The target is the TIGR03618 family F420-dependent PPOX class oxidoreductase from Actinomarinicola tropica.

Target sequence: MARGSGSTARAAPSRWSRAGDGTAGGRWGLDPPPDDAAEVMPMTTAPESDHLAEVPEDLRPLLESDAVALVSTLGAGGEPQTTPLWFLWEDGQLRFSLVEGRQKLRNLRRDPRISVVVIDPSDPTWYVELRGRIGPLVEDPALELERKVAEKYRGAHVDVEPPGTVRWATHVVPHKVTGQRGH

Starting minibinder sequence: MGYSVPIVLAFFLTIIAKLPDGEAATKLANLVDAEFDNSDDPDVLDEEKAEKVLKSLERVIKDGNLTPEEKKELEEDLKNLKKDVKEVLEEQQ

Here is the predicted structure of the unmutated complex.
């Protein structure tokens, strides 16, 4: 098993969307965001200690590496499903692109709770877990996020999506981050 | 003892990322996502789906326009992946 560690070393300052108390963002609203208002909320000023879980600085290089994420979502009966996914760490957010029609997207629309674990493939004691909810799902017809993800893992993007493929961009809004630096 | 199912699936994506053929890599990554995202039991590796993806990956490595160094590395990775998949499947019996 080989892996590269040729990710850029640039870490953005954390400027997270604020996670609300108890019921914000966790609105069990079954309606999608309005079409013309499906925007990511800009980060607002809030005391850093109140609401956001941030990725510790010493774990960020793992998220910038080419390690693969393990993403857990909840099925209809609350059953966890975990699958691997490529992702992008950018602007203090763990972002990912989801294909319309996949089970993980159906799960996240029903229940936005998510757990994302990234483990270094050569040192399994080096890992980070982000636990929280997804932010807004934003349709990405230009494949902007997918291009960046492909560039991270493969160095280039190739447009070979089947006709009619629809992708959605989103990110983790973490309420808890755990992890451990490796040996 | 073998790896957990999600870890073995992550190995598929790790190897796919090394393919120099971006079209093949993108198609294979989508195949992994499509085949394993709809698993009925997330703790069970589906043998037919694993075989399908392994065969597709093997074909790309065999038929791809790879340097000798790339081919050597990817063939070793594929060998290790096949072993990991076999161990998971045997443990599920």
């Amino acid at each position: 098993m080989a892996r590269g560690s040729g990710s850029t070393a640039r870490a953005a300052p954390s400027r997270w969307s604020r996670a609300g108390d108890g019921t914000a963002g966790g609105r069990w609203g079954l309606d999608p965001p309005p079409d013309d208002a499906a925007e990511v909320m800009p980060m607002t000023t809030a005391p850093e200690s109140d609401h956001l879980a941030e990725v510790p600085e010493d774990l960020r290089p793992l998220l910038e590496s080419d390690a693969v994420a393990l993403v857990s979502t909840l099925g209809a009966g609350g059953e966890p499903q975990t699958t691997p996914l490529w992702f992008l760490w950018e602007d203090g957010q763990l972002r990912f692109s989801l294909v319309e029609g996949r089970q993980k997207l159906r799960n996240l629309r029903r229940d936005p709770r998510i757990s994302v674990v990234v483990i270094d493939p050569s040192d399994p004691t080096w890992y980070v877990e982000l636990r929280g909810r997804i932010g807004p799902l934003v349709e990405d017809p230009a494949l902007e996020l997918e291009r960046k993800v492909a560039e991270k893992y493969r160095g280039a993007h190739v447009d070979v999506e089947p006709p009619g493929t629809v992708r959605w961009a989103t990110h983790v809004v973490p309420h808890k981050v755990t992890g451990q630096r490796g040996h | 003892m073998g790896y957990s199912v999600p870890i073995v699936l992550a190995f598929f994506l790790t190897i796919i990322a090394k393919l120099p053929d971006g079209e093949a890599a993108t198609k294979l990554a989508n195949l992994v996502d499509a085949e394993f995202d709809n698993s009925d039991d997330p703790d069970v590796l589906d043998e037919e789906k694993a075989e399908k993806v392994l065969k597709s990956l093997e074909r790309v490595i065999k038929d791809g326009n790879l340097t000798p160094e790339e081919k050597k590395e990817l063939e070793e990775d594929l060998k290790n992946l096949k072993k990991d998949v076999k161990e998971v499947l045997e443990e599920q019996q």

Every structure and outcome below is a computed prediction, and none has been confirmed by experiment.

The first candidate, phenylalanine 11 to tyrosine, is predicted to bind about as well as the starting design, which remains our baseline. This position lies in the binder's first helix, and neither ring makes steady contact with the target, so the added hydroxyl has no evident partner.

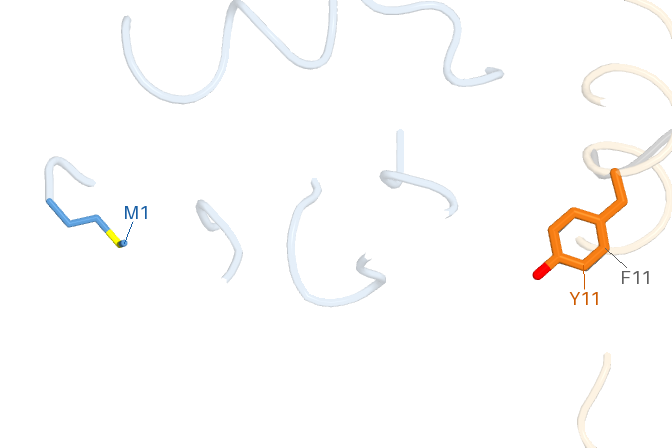
Phenylalanine 11 to tyrosine with target Met1, showing the old side chain in gray, the new in orange and the target in blue. Dashes in these pictures mark polar contacts in a single prediction; the text goes by what most predictions agree on, which may be fewer bonds.

If we change lysine 18 to alanine, we see essentially steady predicted binding. The binder shifts on the target, but neither side chain at this first-helix position keeps a lasting contact. The positive charge appears dispensable, and the baseline stays.

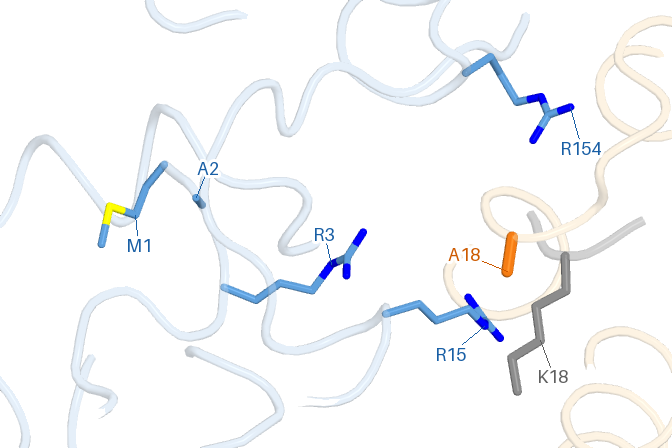
Lysine 18 to alanine, with target Met1, Ala2, Arg3, Arg15 and Arg154.

Asparagine 30 to tryptophan, in the binder's second helix, is judged to improve predicted binding. Asparagine forms hydrogen bonds with target Glu161 and Arg167, whereas tryptophan rests against Glu161 and Pro162. A broad aromatic face can cover a proline ring and the carbon portion of a glutamate, which plausibly outweighs the lost hydrogen bonds. This candidate becomes the baseline.

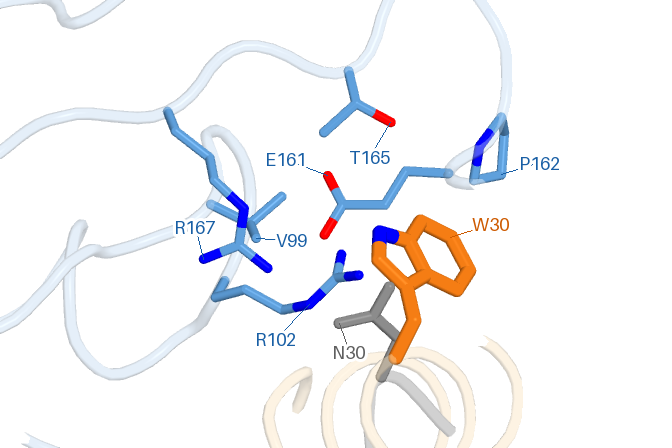
Asparagine 30 to tryptophan, with target residues including Glu161, Pro162 and Arg167.

With tryptophan 30 to lysine, the modelled complex seems far more loosely bound. Lysine makes a salt bridge with target Glu161 and touches Val160, but gives up Pro162. The binder moves, and its Thr26 picks up target Val158. A complementary charge apparently cannot replace the ring's packing, so we keep Trp30.

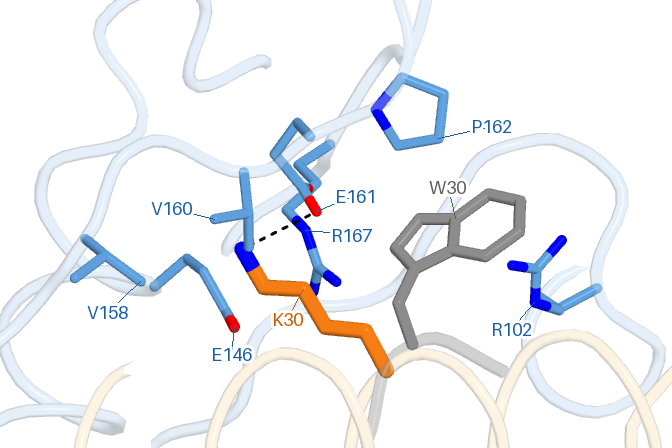
Tryptophan 30 to lysine, with target residues including Val160, Glu161 and Pro162.

Checked computationally, threonine 26 to lysine looks like a downgrade. Both side chains reach from the second helix to target Val160, and lysine adds salt bridges with Glu146 and Glu161. The cost of immobilizing a long side chain and stripping water from its charge may exceed that gain. Thr26 stays.

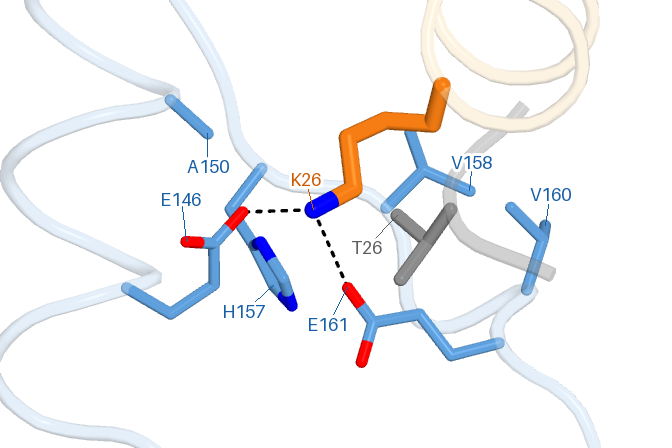
Threonine 26 to lysine, with target residues including Glu146, Val160 and Glu161.

The candidate with aspartate 37 to glutamate behaves as a severely compromised binder in the prediction. From a binder loop, aspartate lies against target Arg102, Gln103 and Lys104. Its backbone hydrogen-bonds with that of Gln103, and it forms both a hydrogen bond to the Lys104 backbone and a salt bridge with that residue.

Glutamate retains the salt bridge, but the binder shifts and loses the hydrogen bonds and the Gln103 contact. One extra methylene seems to spoil the fit, and we keep aspartate.

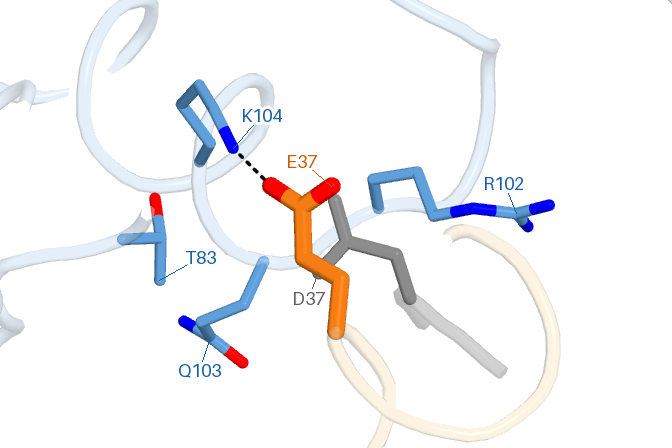
Aspartate 37 to glutamate, with target Thr83, Arg102, Gln103 and Lys104.

Changing aspartate 21 to glutamate gives looser predicted binding. In the loop between the first two binder helices, aspartate only grazes target Arg154, while glutamate meets Gly155. Binder Ile16 and Pro20 gain backbone hydrogen bonds to Arg154, and Thr26 reaches target Val158, but binder Ala25 loses its contact with Arg154. These changes do not clearly explain the decline, and the baseline stands.

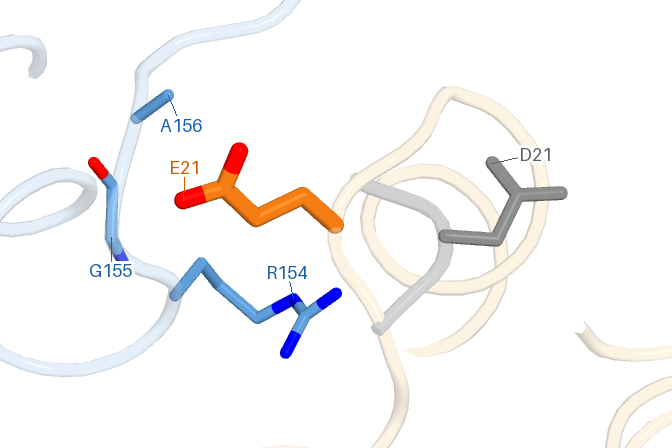
Aspartate 21 to glutamate, with target Arg154, Gly155 and Ala156.

Compared with the baseline, glutamate 23 to aspartate is judged roughly equivalent in predicted binding. Both acids lie against target Val160 from the second helix, although the binder's placement changes. Side-chain length seems to matter little for this contact, and Glu23 stays.

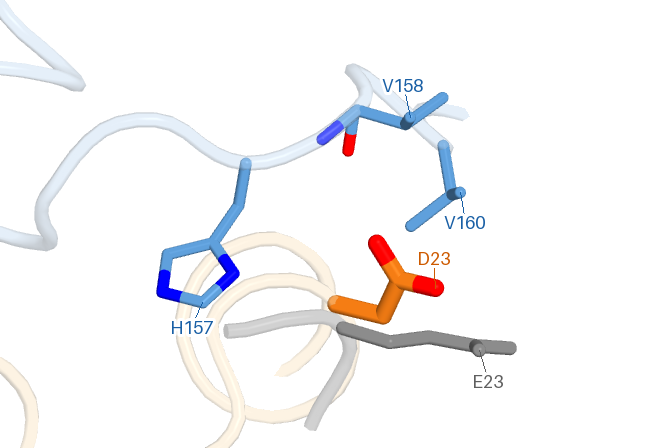
Glutamate 23 to aspartate, with target His157, Val158 and Val160.

With leucine 13 to phenylalanine, the predicted complex seems less tightly bound. Leucine, in the first helix, fits against target Val68, Pro84 and Trp86. Phenylalanine keeps Pro84 and Trp86 but loses Val68 as the binder moves. Both are hydrophobic, so shape is the likely difference, and we retain the branched leucine.

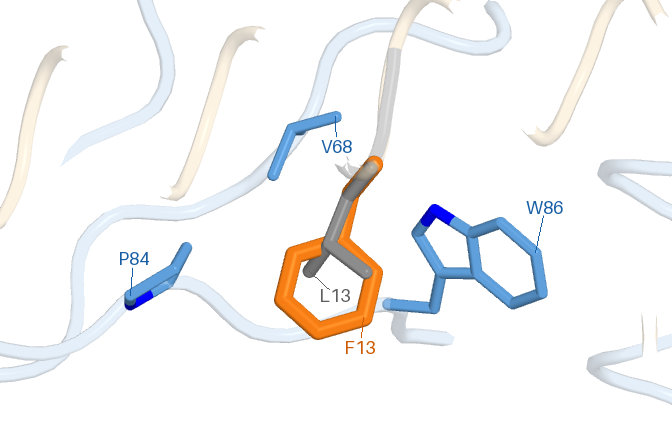
Leucine 13 to phenylalanine, with target Val68, Pro84 and Trp86 and the old binder overlaid on the new pose.

In the model, alanine 17 to asparagine looks like a major downgrade. This first-helix alanine just brushes target Trp86, Tyr153 and Arg154. Asparagine lies against Trp86 and hydrogen-bonds to it and to the backbone of target Asp66, while its own backbone bonds to Arg154. Meanwhile, binder Ala10 loses target Val68. The larger, polar group may disturb packing along the helix despite its new bonds, so Ala17 stays.

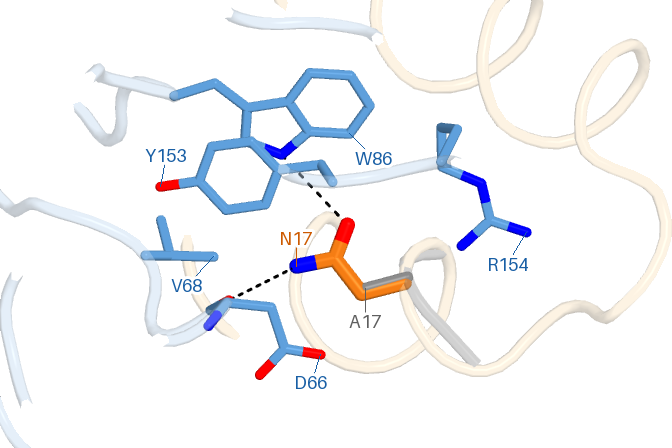
Alanine 17 to asparagine, with target residues including Asp66, Trp86 and Arg154 and the old binder overlaid on the new pose.

Alanine 29 to methionine yields a weaker predicted binder. Both side chains meet target Trp86 from the second helix, and methionine finds no additional partner while the binder shifts. There may be little room here beyond a methyl group, and we keep alanine.

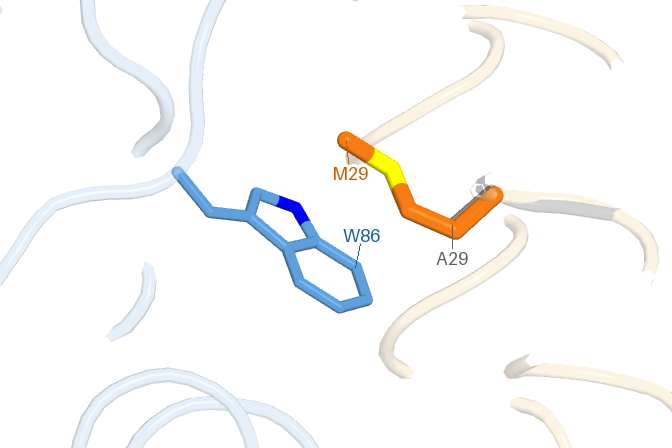
Alanine 29 to methionine, with target Trp86 and the old binder overlaid on the new pose.

If we introduce leucine 9 to tyrosine, we see much looser predicted binding. Leucine sits on Pro84 in a target strand, and tyrosine extends to Thr83 as well. However, the binder repositions, its Ala10 losing target Val68 and its Asp37 no longer resting on target Gln103. Extra bulk on the first helix probably unsettles these other contacts, so Leu9 stays.

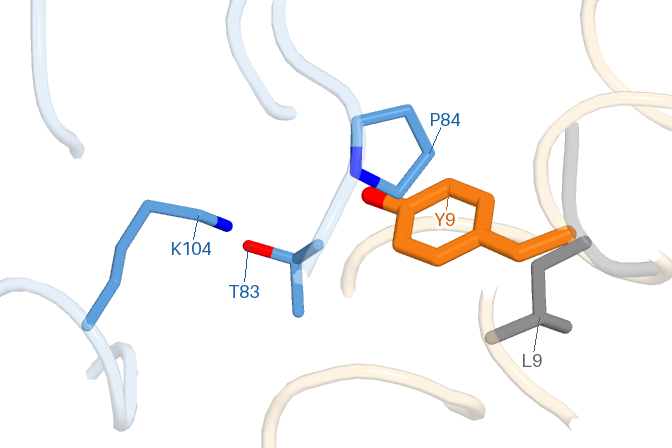
Leucine 9 to tyrosine, with target Thr83, Pro84 and Lys104 and the old binder overlaid on the new pose.

Set against the baseline, proline 42 to alanine is judged better in predicted binding. Either residue touches target Gln81 from a binder loop. Elsewhere, binder Thr26 gains a hydrogen bond to target Arg154, and the backbone of binder Asn38 gains one to target Arg106, while binder Leu19 loses its backbone bond to Arg154. Removing proline's constraint may let the loop settle more favorably. The new baseline carries both Trp30 and Ala42.

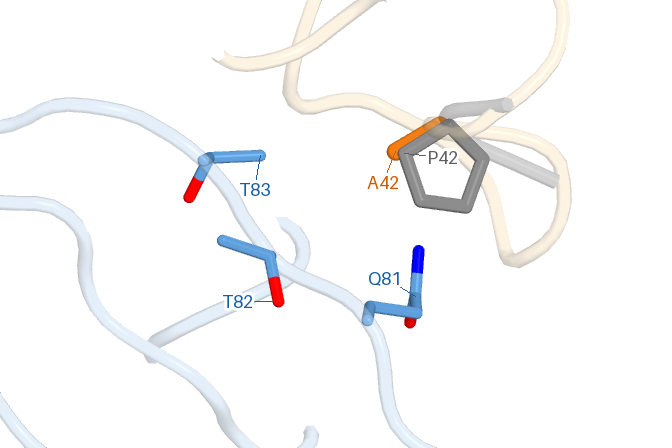
Proline 42 to alanine, with target Gln81, Thr82 and Thr83.

With threonine 26 to lysine on this new baseline, the modelled complex seems more loosely bound. Lysine again keeps target Val160 and forms salt bridges with Glu146 and Glu161, now at the expense of threonine's hydrogen bond to Arg154. The backbones of binder Ala17 and Leu19 gain bonds to Arg154, and binder Trp30 reaches target Val99.

Lysine also fared worse when threonine lacked that hydrogen bond, so a preference for a compact side chain better fits both results. We keep Thr26.

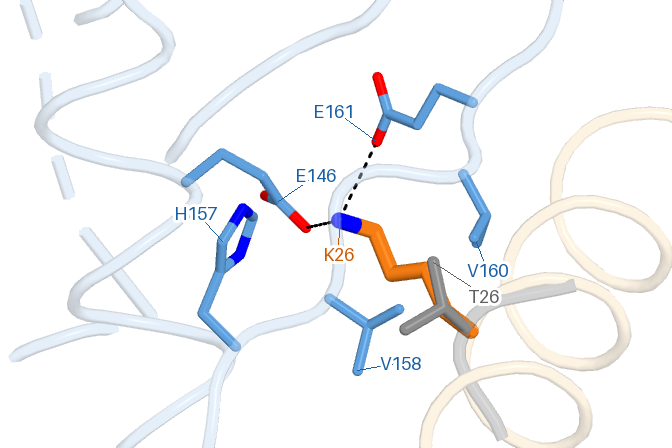
Threonine 26 to lysine, with target residues including Glu146, Val160 and Glu161 and the old binder overlaid on the new pose.

Proline 6 to aspartate looks like a large downgrade in the computation. Both residues contact target Thr82 from the first helix, but the binder shifts and its Glu23 picks up target Val158. The contacts alone do not explain the drop, though an unpaired charge may be a poor replacement for a nonpolar ring. Pro6 stays.

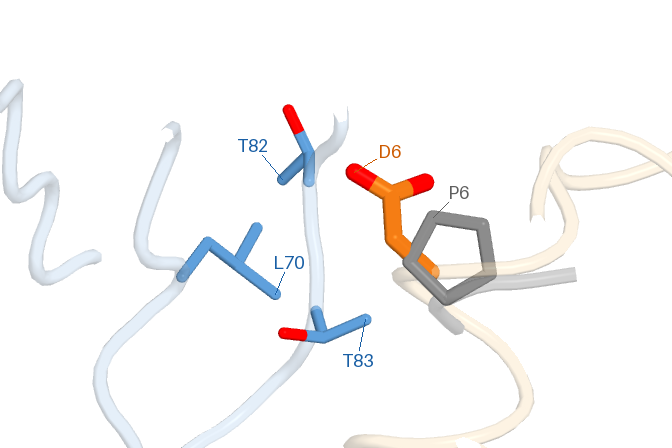
Proline 6 to aspartate, with target Leu70, Thr82 and Thr83.

The candidate with glutamate 75 to lysine is predicted to behave much like the baseline. Neither side chain holds a contact with the target from this position in the binder's fourth helix, which probably explains why reversing the charge matters so little. We leave Glu75 in place.

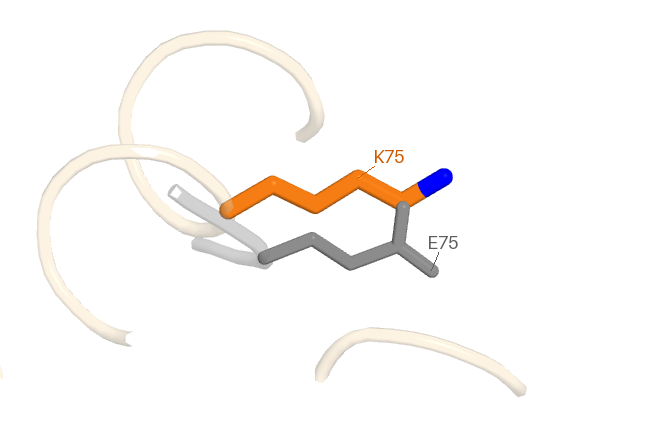
Glutamate 75 to lysine, with no target residue close enough to draw.

If we change aspartate 37 to asparagine, predicted binding loosens. Asparagine preserves the contact with target Arg102 and the backbone bond with Gln103, and now touches Thr83. However, the binder shifts, and both the salt bridge and the hydrogen bond with target Lys104 disappear. Since glutamate keeps the charge and asparagine keeps the size, yet both fare worse, this site appears to need the two properties together. Asp37 stays.

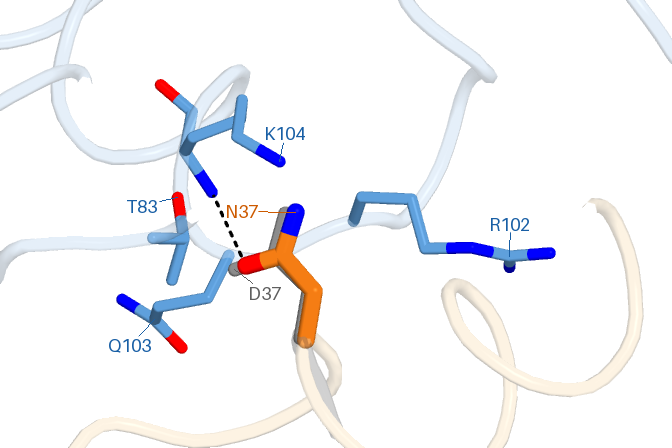
Aspartate 37 to asparagine, with target Thr83, Arg102, Gln103 and Lys104.

The best design overall combines asparagine 30 to tryptophan with proline 42 to alanine. It is predicted to bind far better than the starting design, with a confidently modelled interface.

Final sequence: MGYSVPIVLAFFLTIIAKLPDGEAATKLAWLVDAEFDNSDDADVLDEEKAEKVLKSLERVIKDGNLTPEEKKELEEDLKNLKKDVKEVLEEQQ

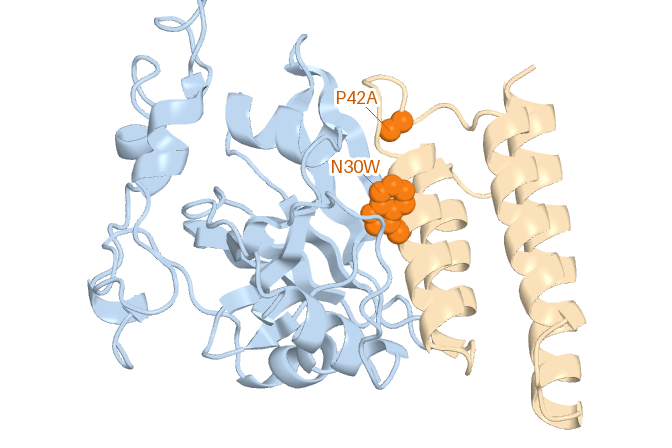
The final complex, with the target in pale blue, the binder in pale orange and the side chains that differ from the start as orange spheres.

The predictions favor nonpolar side chains of closely matched size on the target surface formed by Val68, Thr82, Pro84 and Trp86. The binder supplies Pro6, Leu9, Ala10, Leu13 and Ala29 there, with Ala17 beside target Tyr153. They disfavor aromatic replacements for these leucines, methionine at 29, asparagine at 17 and aspartate at 6.

Along target Val160 to Pro162, the predictions favor a broad aromatic ring at binder position 30 and a compact threonine at 26. Lysine is best avoided at both, even though it forms salt bridges.

At target Arg102 to Lys104, the favored partner is a short acid at binder position 37, supported by binder Asp33, whose salt bridges to Arg102 and Lys104 are modelled but were not probed by substitution. Near target Gln81, alanine is preferred to proline at binder position 42. Throughout, the predictions favor side chains that fit while preserving the surrounding interface, and extra contacts alone are a poor guide.